# Designing a minibinder for 2,3,4,5-tetrahydropyridine-2,6-dicarboxylate N-acetyltransferase

The target is 2,3,4,5-tetrahydropyridine-2,6-dicarboxylate N-acetyltransferase.

Target sequence: MENKKDSIVICPGARVLGNVEFGSDVSIWFNAVVRGDIESITIGNNSNVQDNCVIHCSNDFPVVIKDNVSIGHGAIIHGCTLEDNVLIGMNATVLNGAHISKNSIVGAGAVVSEGKEFPEGSLILGVPAKVVKQLSQEQIKHIQENADNYRELAKQYVEE

Starting binder sequence: GLKEMSSEEAAELLRRLEAIVEAGDKEAFERLYREVKQYNHEELTALAAGIMSIYFDPEYSENILGLSREEAKNFVKGQIREMLEMEEGR

Computed backbone of the complex, before any changes:
Amino acid sequence: MENKKDSIVICPGARVLGNVEFGSDVSIWFNAVVRGDIESITIGNNSNVQDNCVIHCSNDFPVVIKDNVSIGHGAIIHGCTLEDNVLIGMNATVLNGAHISKNSIVGAGAVVSEGKEFPEGSLILGVPAKVVKQLSQEQIKHIQENADNYRELAKQYVEE
Amino acid sequence: GLKEMSSEEAAELLRRLEAIVEAGDKEAFERLYREVKQYNHEELTALAAGIMSIYFDPEYSENILGLSREEAKNFVKGQIREMLEMEEGR
Repeated sequence: MENKKDSIVICPGARVLGNVEFGSDVSIWFNAVVRGDIESITIGNNSNVQDNCVIHCSNDFPVVIKDNVSIGHGAIIHGCTLEDNVLIGMNATVLNGAHISKNSIVGAGAVVSEGKEFPEGSLILGVPAKVVKQLSQEQIKHIQENADNYRELAKQYVEE
Repeated sequence: GLKEMSSEEAAELLRRLEAIVEAGDKEAFERLYREVKQYNHEELTALAAGIMSIYFDPEYSENILGLSREEAKNFVKGQIREMLEMEEGR
């Protein structure tokens, strides 16, 4: 009889604690910390949390990560909502109450201030972060492809 | 631990960063970034991380972010100047 946890990959060094719910094909990469000890954390289907990321909550600010989300190395996702098909760049910070609408990219190193919301399909950059332009359809497709690629890459770290 | 940074130290680092971006000198940028990370200044550290990706990684900025070289340079220069003005009190 096979166990039905084979769609979730948690790499060495990662720490997943508290009230964390996963969709299918989620991967949590090396040394990431996902700590649902204050509010809940939900991570949707085909989403990845890359090396050294921190996902944490404040009181009244759960983390909701939807489907096909890629969260780049070292990003801090704190008490916010990431809609479907979002790419968070390396070392970006997304703060309490922020809402990243579907099909958006938050550029590397960006700091998304508390409570900020942005249109769908936005390129969001800077400190403080702002919308720079709308993404092309090709860029939006690339976000999905990136999430799919990470699902495939994660398979090599399950069976060892 | 991390060192505390005065406003004058931050402004000096920002001026050096502006010159480095203007020159397009990635090697100098990498050295400055290692220096910045020794300080307890989260906003400057985040700014520097962003500059690495937006300007000094052309494959990322052009292929992922969809920015021309000129767009990338102008954006990061604006970010540096904005933070410098805050540190100098203009």

Every structure and binding outcome here comes from computation, not from experiment.

## Helices 3 and 5 and the target's loops

Q: Ala46, on binder helix 3, only grazes the target's Gly109, Val111 and Val127. If A46S is made, does predicted binding suffer?

A: No, predicted binding improves greatly, and this variant becomes the parent sequence. Ser46 grazes the same residues, while binder Glu43 settles against target Val127 and binder Tyr60 loses its hydrogen bond and packing with target Ala108. A small hydroxyl may suit the polar backbone of these loops, though no new hydrogen bond appears.

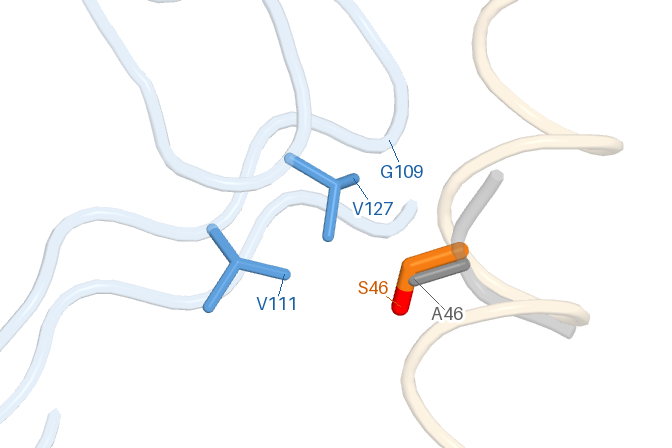
A46S beside target Gly109, Val111 and Val127, with the old side chain gray, the new one orange and target residues blue. The close-ups each come from a single predicted structure, whose polar contacts are dashed; a bond that most other predictions lack is treated as absent in the text.

Q: Binder Gly50 skims target Ala108 and Gly109, while binder Gly66 and Glu71 hold target Lys133 by a backbone hydrogen bond and a salt bridge, respectively. Could G50F/G66H/E71W boost predicted affinity?

A: No, predicted affinity falls sharply, and the parent sequence stays. Phe50 presses on target Gly109, Leu125, Gly126 and Val127, and Trp71 on target Leu125 and Val132, but His66 merely brushes target Lys133 and Gln139. Both bonds to Lys133 vanish, as does binder Ile64's hydrogen bond to Gln139. The added aromatic surface probably cannot repay these polar losses.

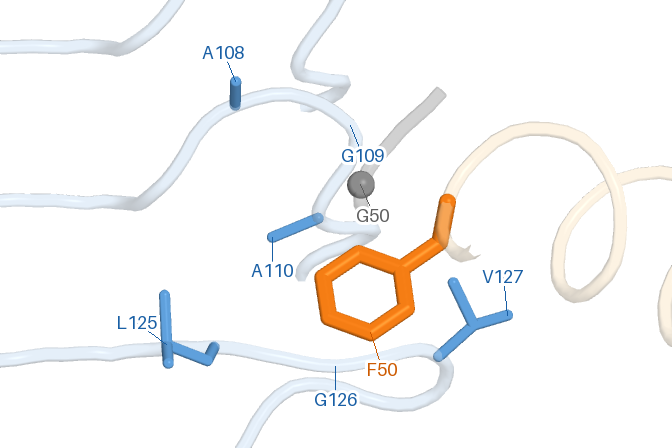
G50F with target Ala108, Gly109, Ala110, Leu125, Gly126 and Val127.

Q: Binder Ile54 rests on target Leu125, binder Phe75 on target Leu125, Gly126 and Val132, and binder Met83 on target Val127. How does I54L/F75R/M83Y affect recognition?

A: Predicted recognition suffers badly, and the mutations are dropped. The binder can no longer be placed reliably on the target. Putting charged arginine on a nonpolar patch is a plausible cause, but the other mutations may contribute.

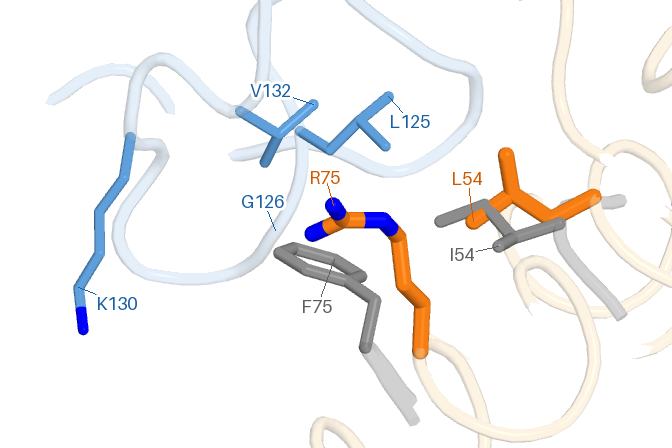
F75R and I54L with target Leu125, Gly126, Lys130 and Val132.

Q: Binder Glu43 lies against target Val127. On binder helix 5, Gln79 touches target Gly126 and hydrogen-bonds to the Val127 backbone, while Gly89 makes no lasting contact. Might E43N/Q79E/G89S be expected to bind more poorly?

A: No, better binding is expected, and all three mutations join A46S in the parent sequence. Asn43 and Glu79 keep the earlier contacts, Ser89 stays clear of the target, and binder Leu65 slips off target Leu125. Glu79 also forms a salt bridge with target Lys130. That charge pairing may explain the gain, although no variant tests it alone.

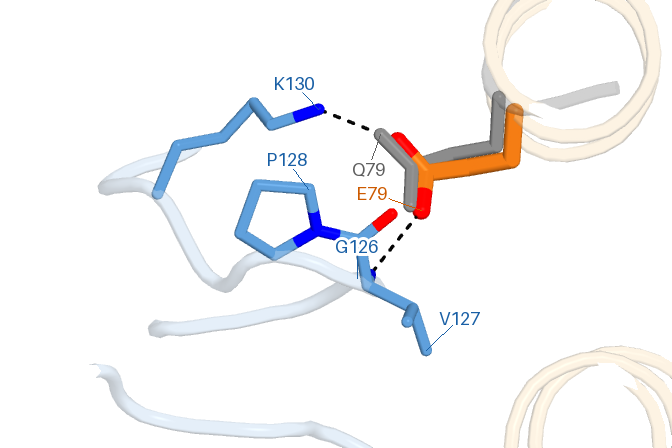
Q79E with target Gly126, Val127, Pro128 and Lys130.

## Helix 3 and its surroundings

Q: Ile51, on binder helix 3, has no regular contact with the target. Is I51V predicted to bind worse than the parent sequence?

A: Yes, the prediction is far worse, so Ile51 stays. Val51 also makes no lasting contact, yet binder Leu67 leaves target Leu123, and binder Tyr60 and Leu65 return to target Ala108 and Leu125, respectively. Removing one methyl group may disturb the internal packing that positions the helices.

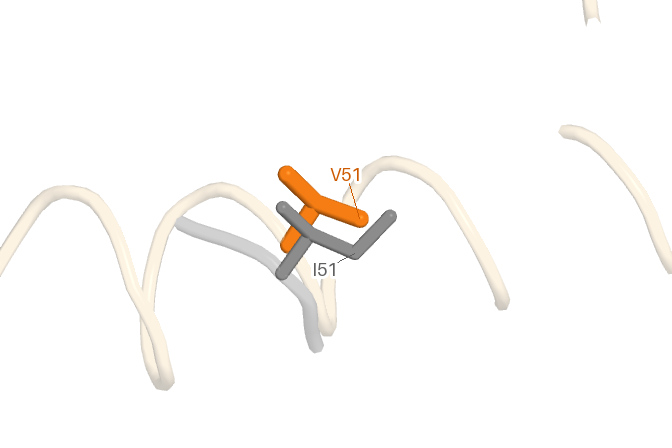
I51V, with no target residue near enough to draw.

Q: Binder Met52 likewise sits away from the target. Would M52K make a stronger or a weaker candidate?

A: Weaker, by the prediction, and it is not kept. Lys52 finds no target partner and the other contacts hold, so they do not explain the result. A charge may be unwelcome here within the binder's own fold.

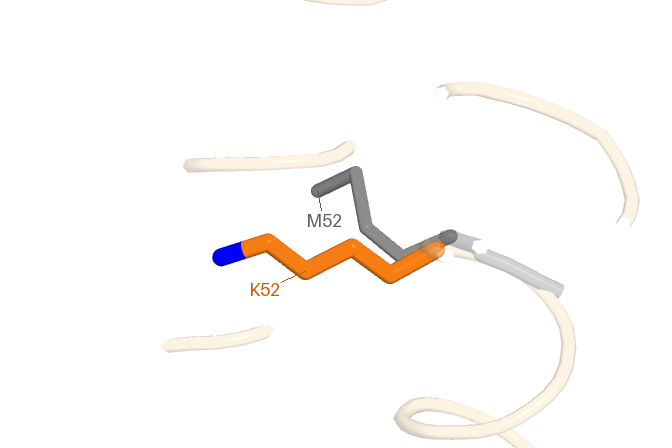
M52K, with no target residue within drawing range.

Q: Binder Ala49 brushes target Asn91, Ala108 and Gly109. Binder Phe75 covers target Leu125, Gly126 and Val132, and binder Glu79 engages target Gly126, Val127 and Lys130. If A49L/F75R/E79K is made, does predicted binding suffer?

A: Yes, predicted binding suffers severely, and the parent sequence stands. No dependable arrangement of the complex emerges. The likely trouble is that two positive charges arrive near target Lys130, displacing an aromatic ring and the acidic half of a salt bridge.

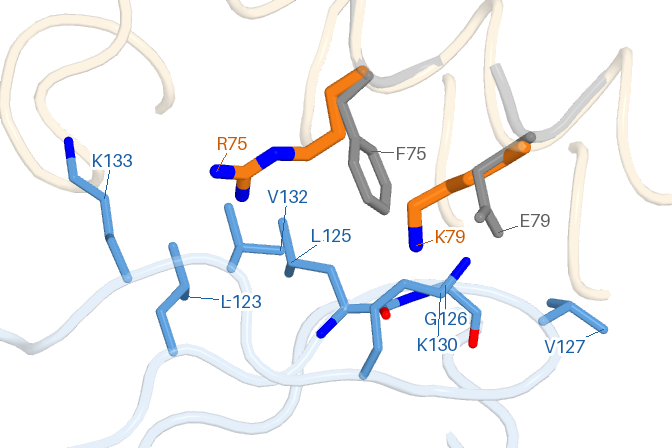
F75R and E79K, laid onto the earlier design's pose, with target Leu123, Leu125, Gly126, Val127, Lys130, Val132 and Lys133.

Q: Ala48, on binder helix 3, makes no sustained target contact. Could A48F boost predicted affinity?

A: No, predicted affinity drops, so Ala48 remains. Phe48 gains no target contact, while binder Tyr60 and Leu65 return to target Ala108 and Leu125. The bulky ring may act indirectly by nudging the binder's helices.

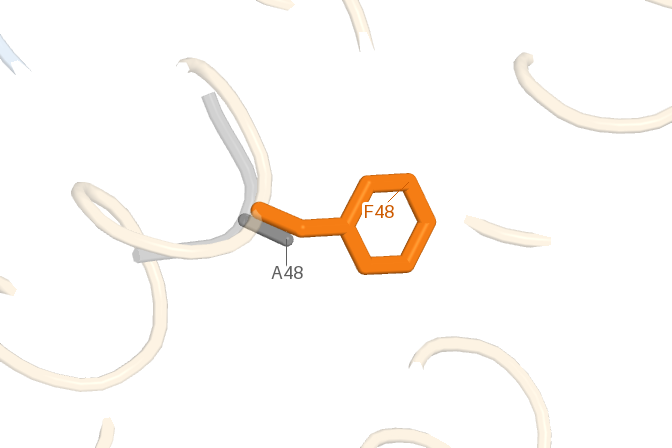
A48F, with no target residue close enough to show.

Q: Binder Asn43 rests against target Val127. What does N43I do to recognition?

A: Modelled recognition suffers, and Asn43 is retained. Ile43 still meets Val127, and binder Tyr60 and Leu65 regain target Ala108 and Leu125. The contacts offer no clear cause, but a nonpolar neighbour evidently does not guarantee that a nonpolar side chain helps.

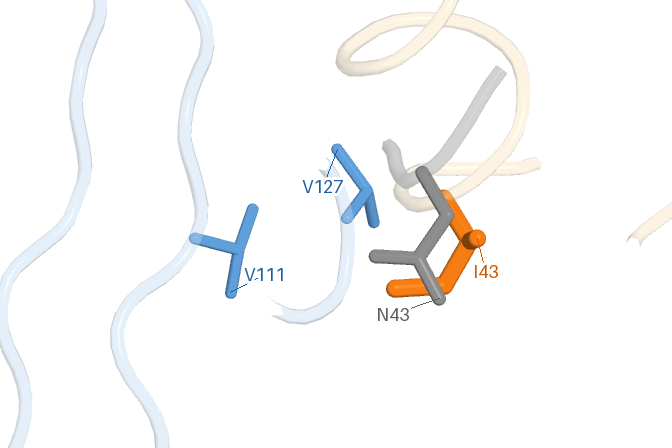
N43I with target Val111 and Val127.

Q: Binder Asn43 and Met83 both touch target Val127, and binder Ser46 skims target Gly109, Val111 and Val127. Might N43Y/S46L/M83F be expected to bind more poorly?

A: Yes, much poorer binding is expected, and the variant is set aside. Tyr43 loses regular contact, Leu46 only grazes target Val111, and Phe83 hardly reaches target Val127. These larger side chains may fit too awkwardly to close around that valine.

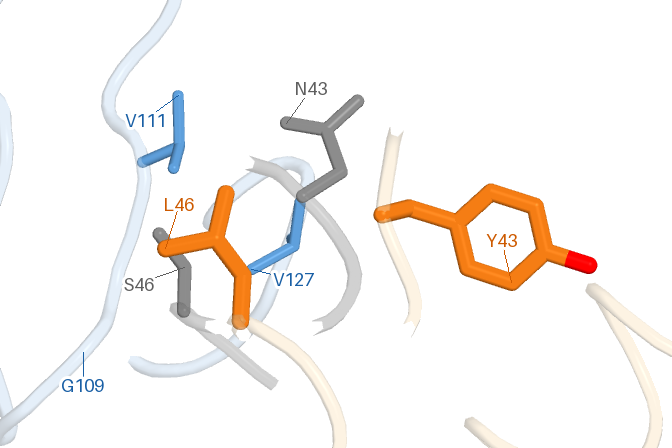
S46L and N43Y with target Gly109, Val111 and Val127.

Q: Binder Gly50 lightly touches target Ala108 and Gly109. Is G50A predicted to bind worse than the parent sequence?

A: Yes, computed binding is far worse, and Gly50 stays. The new methyl group presses on target Gly109, and binder Tyr60 and Leu65 again meet target Ala108 and Leu125. Glycine probably lets helix 3 approach this loop in a way that even alanine hinders, which also fits the poor showing of the variant containing G50F.

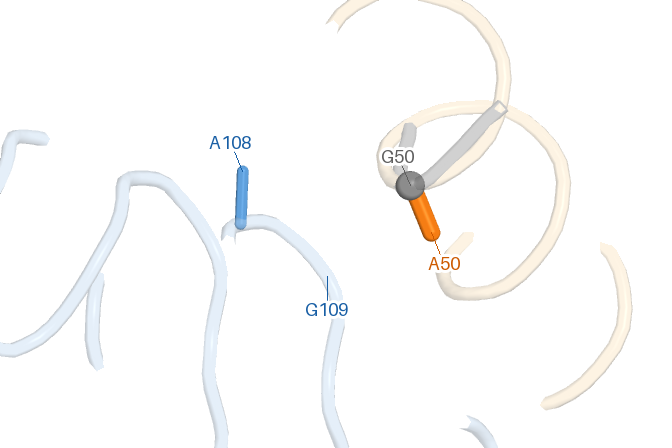
G50A with target Ala108 and Gly109.

Q: Binder Ala49 just reaches target Asn91, Ala108 and Gly109. Would A49L alone make a stronger or a weaker candidate?

A: Neither; predicted binding is about equal, and the parent sequence is unchanged. Leu49 lies against target Asn91, apparently finding room but little benefit. This points to F75R, E79K or both as the problem in A49L/F75R/E79K.

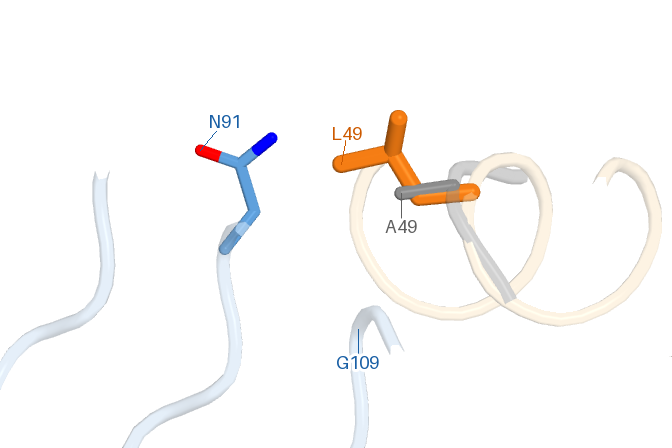
A49L with target Asn91 and Gly109.

## The target surface from Leu123 to Val132

Q: Binder Ser46 grazes target Gly109, Val111 and Val127. Binder Leu65, on helix 4, touches target Leu123 and hydrogen-bonds through its backbone to target Gln139, while binder Glu79 holds target Gly126, Val127 and Lys130. If S46F/L65M/E79R is made, does predicted binding suffer?

A: Yes, predicted binding falls steeply, and none of the mutations is kept. The modelled complex is too uncertain to assign contacts. Arg79 may repel Lys130, and Phe46 may crowd the target's loops, but the individual effects cannot be separated.

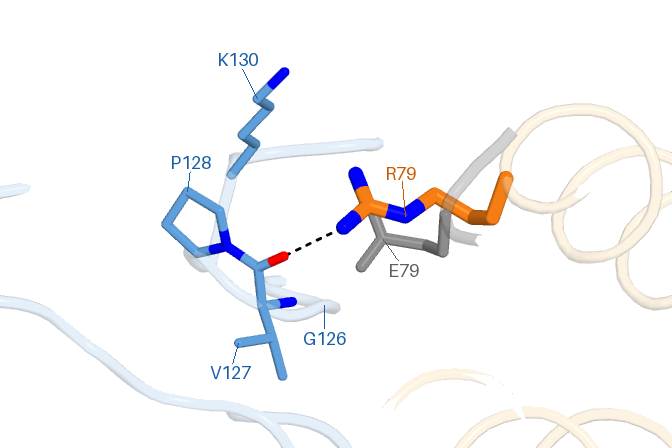
E79R with target Gly126, Val127, Pro128 and Lys130.

Q: Phe75, on binder helix 5, lies across target Leu125, Gly126 and Val132. Could F75Y boost predicted affinity?

A: No, predicted affinity is much lower, so Phe75 remains. Tyr75 still contacts Leu125 and Val132 and even hydrogen-bonds to the backbone of Leu125 and Gly126, though it no longer packs against Gly126. Stripping water from the hydroxyl and making room for it may cost more than those bonds return.

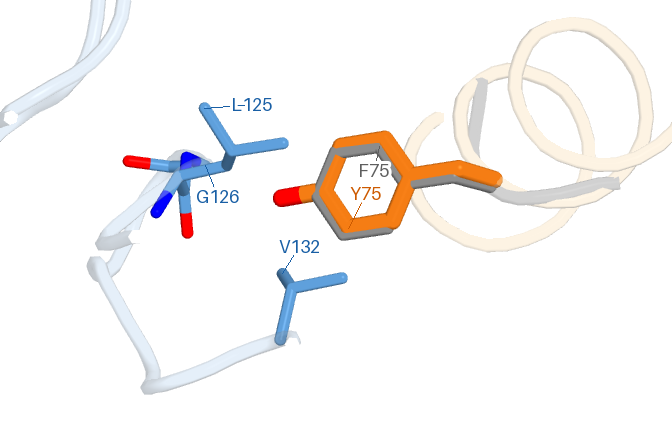
F75Y with target Leu125, Gly126 and Val132.

Q: Binder Ser53 brushes target Ala108, while binder Ile54 and Phe75 share target Leu125, with the ring also covering target Gly126 and Val132. How does recognition respond to S53L/I54V/F75Y?

A: Predicted recognition deteriorates greatly, and the parent sequence stays. There is no reliable bound structure to inspect. F75Y is damaging alone, and a shorter side chain at 54 or a larger one at 53 may compound the misfit.

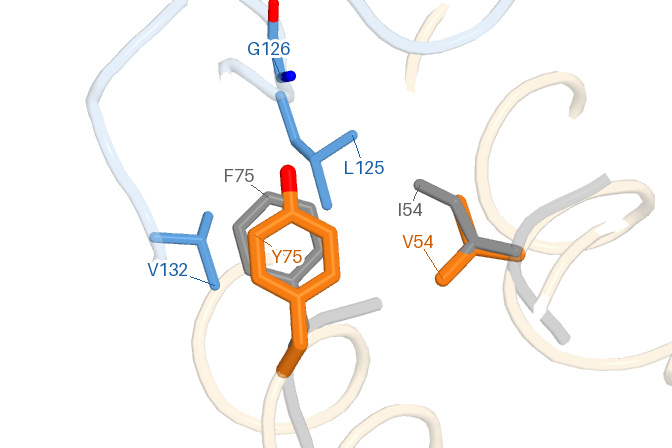
F75Y and I54V with target Leu125, Gly126 and Val132.

## Helix 2 and the loop-facing side of helix 3

Q: Glu27, on binder helix 2, has no persistent target contact. Might E27Y be expected to bind more poorly?

A: No, similar binding is expected, and the parent sequence keeps Glu27. Tyr27 also stays off the target, which probably explains why so large a chemical change matters so little.

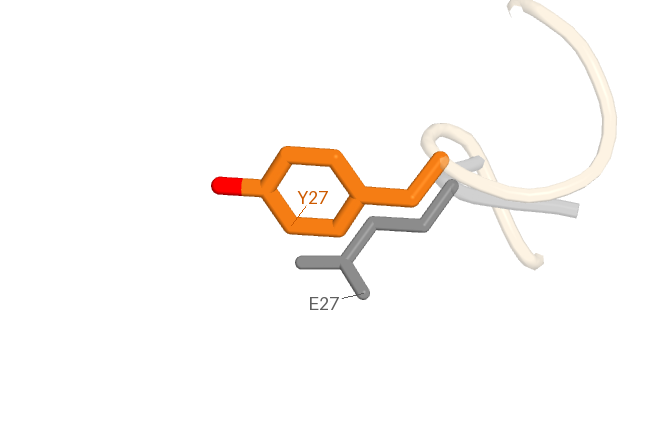
E27Y, with no target residue near enough to appear.

Q: Binder Ser46 lightly touches target Gly109, Val111 and Val127. Is the reversal S46A predicted to bind worse than the parent sequence?

A: Yes, predicted binding is worse, and Ser46 stays. Ala46 makes the same faint contacts, and binder Leu65 regains target Leu125. Serine thus outperforms alanine in two backgrounds, suggesting that its hydroxyl matters, although the contacts do not reveal how.

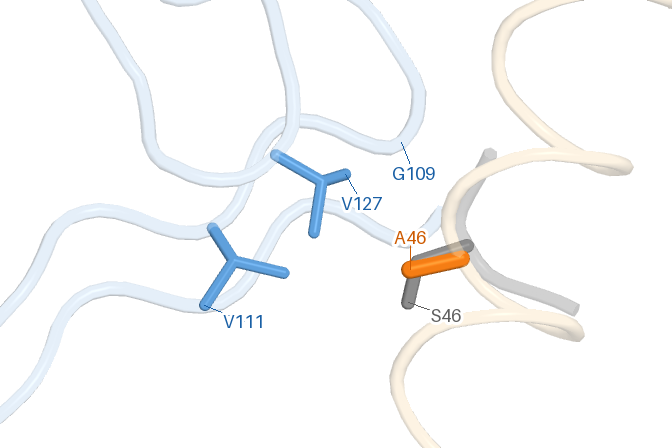
S46A with target Gly109, Val111 and Val127.

## The whole interface

The best design carries E43N/A46S/Q79E/G89S. It is predicted to bind far better than the starting binder, and its interface is modelled with confidence.

Final binder sequence: GLKEMSSEEAAELLRRLEAIVEAGDKEAFERLYREVKQYNHENLTSLAAGIMSIYFDPEYSENILGLSREEAKNFVKGEIREMLEMEESR

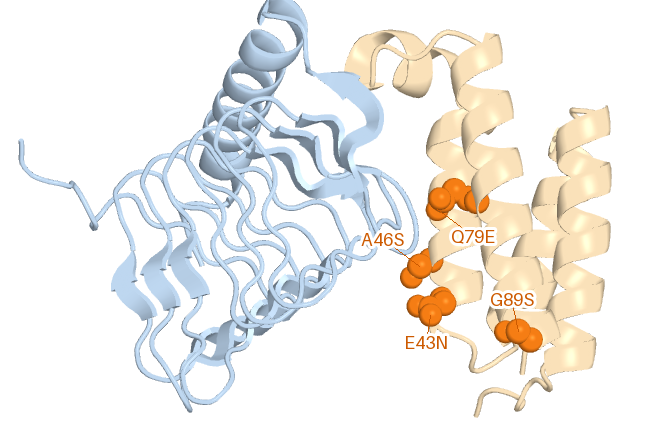
The final complex, with the target pale blue, the binder pale orange and side chains that differ from the start as orange spheres.

The predictions favour a nonpolar centre. Binder Phe75 and Ile54 cover target Leu125, with the ring extending to target Gly126 and Val132. Binder Leu65 and Leu67 cover target Leu123, and binder Met83 meets target Val127. Binder position 43 also meets Val127, but there asparagine does better than isoleucine.

Around this centre, they favour acidic side chains facing the target's lysines: binder Glu71 pairs with Lys133, and binder Glu79 and Glu82 with Lys130. The binder's backbone adds hydrogen bonds from Ile64 and Leu65 to target Gln139 and from Gly66 to target Lys133, while Ile64 rests on target His142. On binder helix 3, the preferred residues facing the target's loops are small, with serine at 46 and glycine at 50. Binder Ala48, Ile51 and Met52 also appear worth preserving, despite lacking steady target contacts.

The predictions argue against adding a side chain at binder position 50 or a hydroxyl to Phe75. Less directly, since the evidence comes from combined mutations, they also discourage bulk at 46, positive charge at 75 or 79, and trading the bonds to target Lys133 for aromatic contact.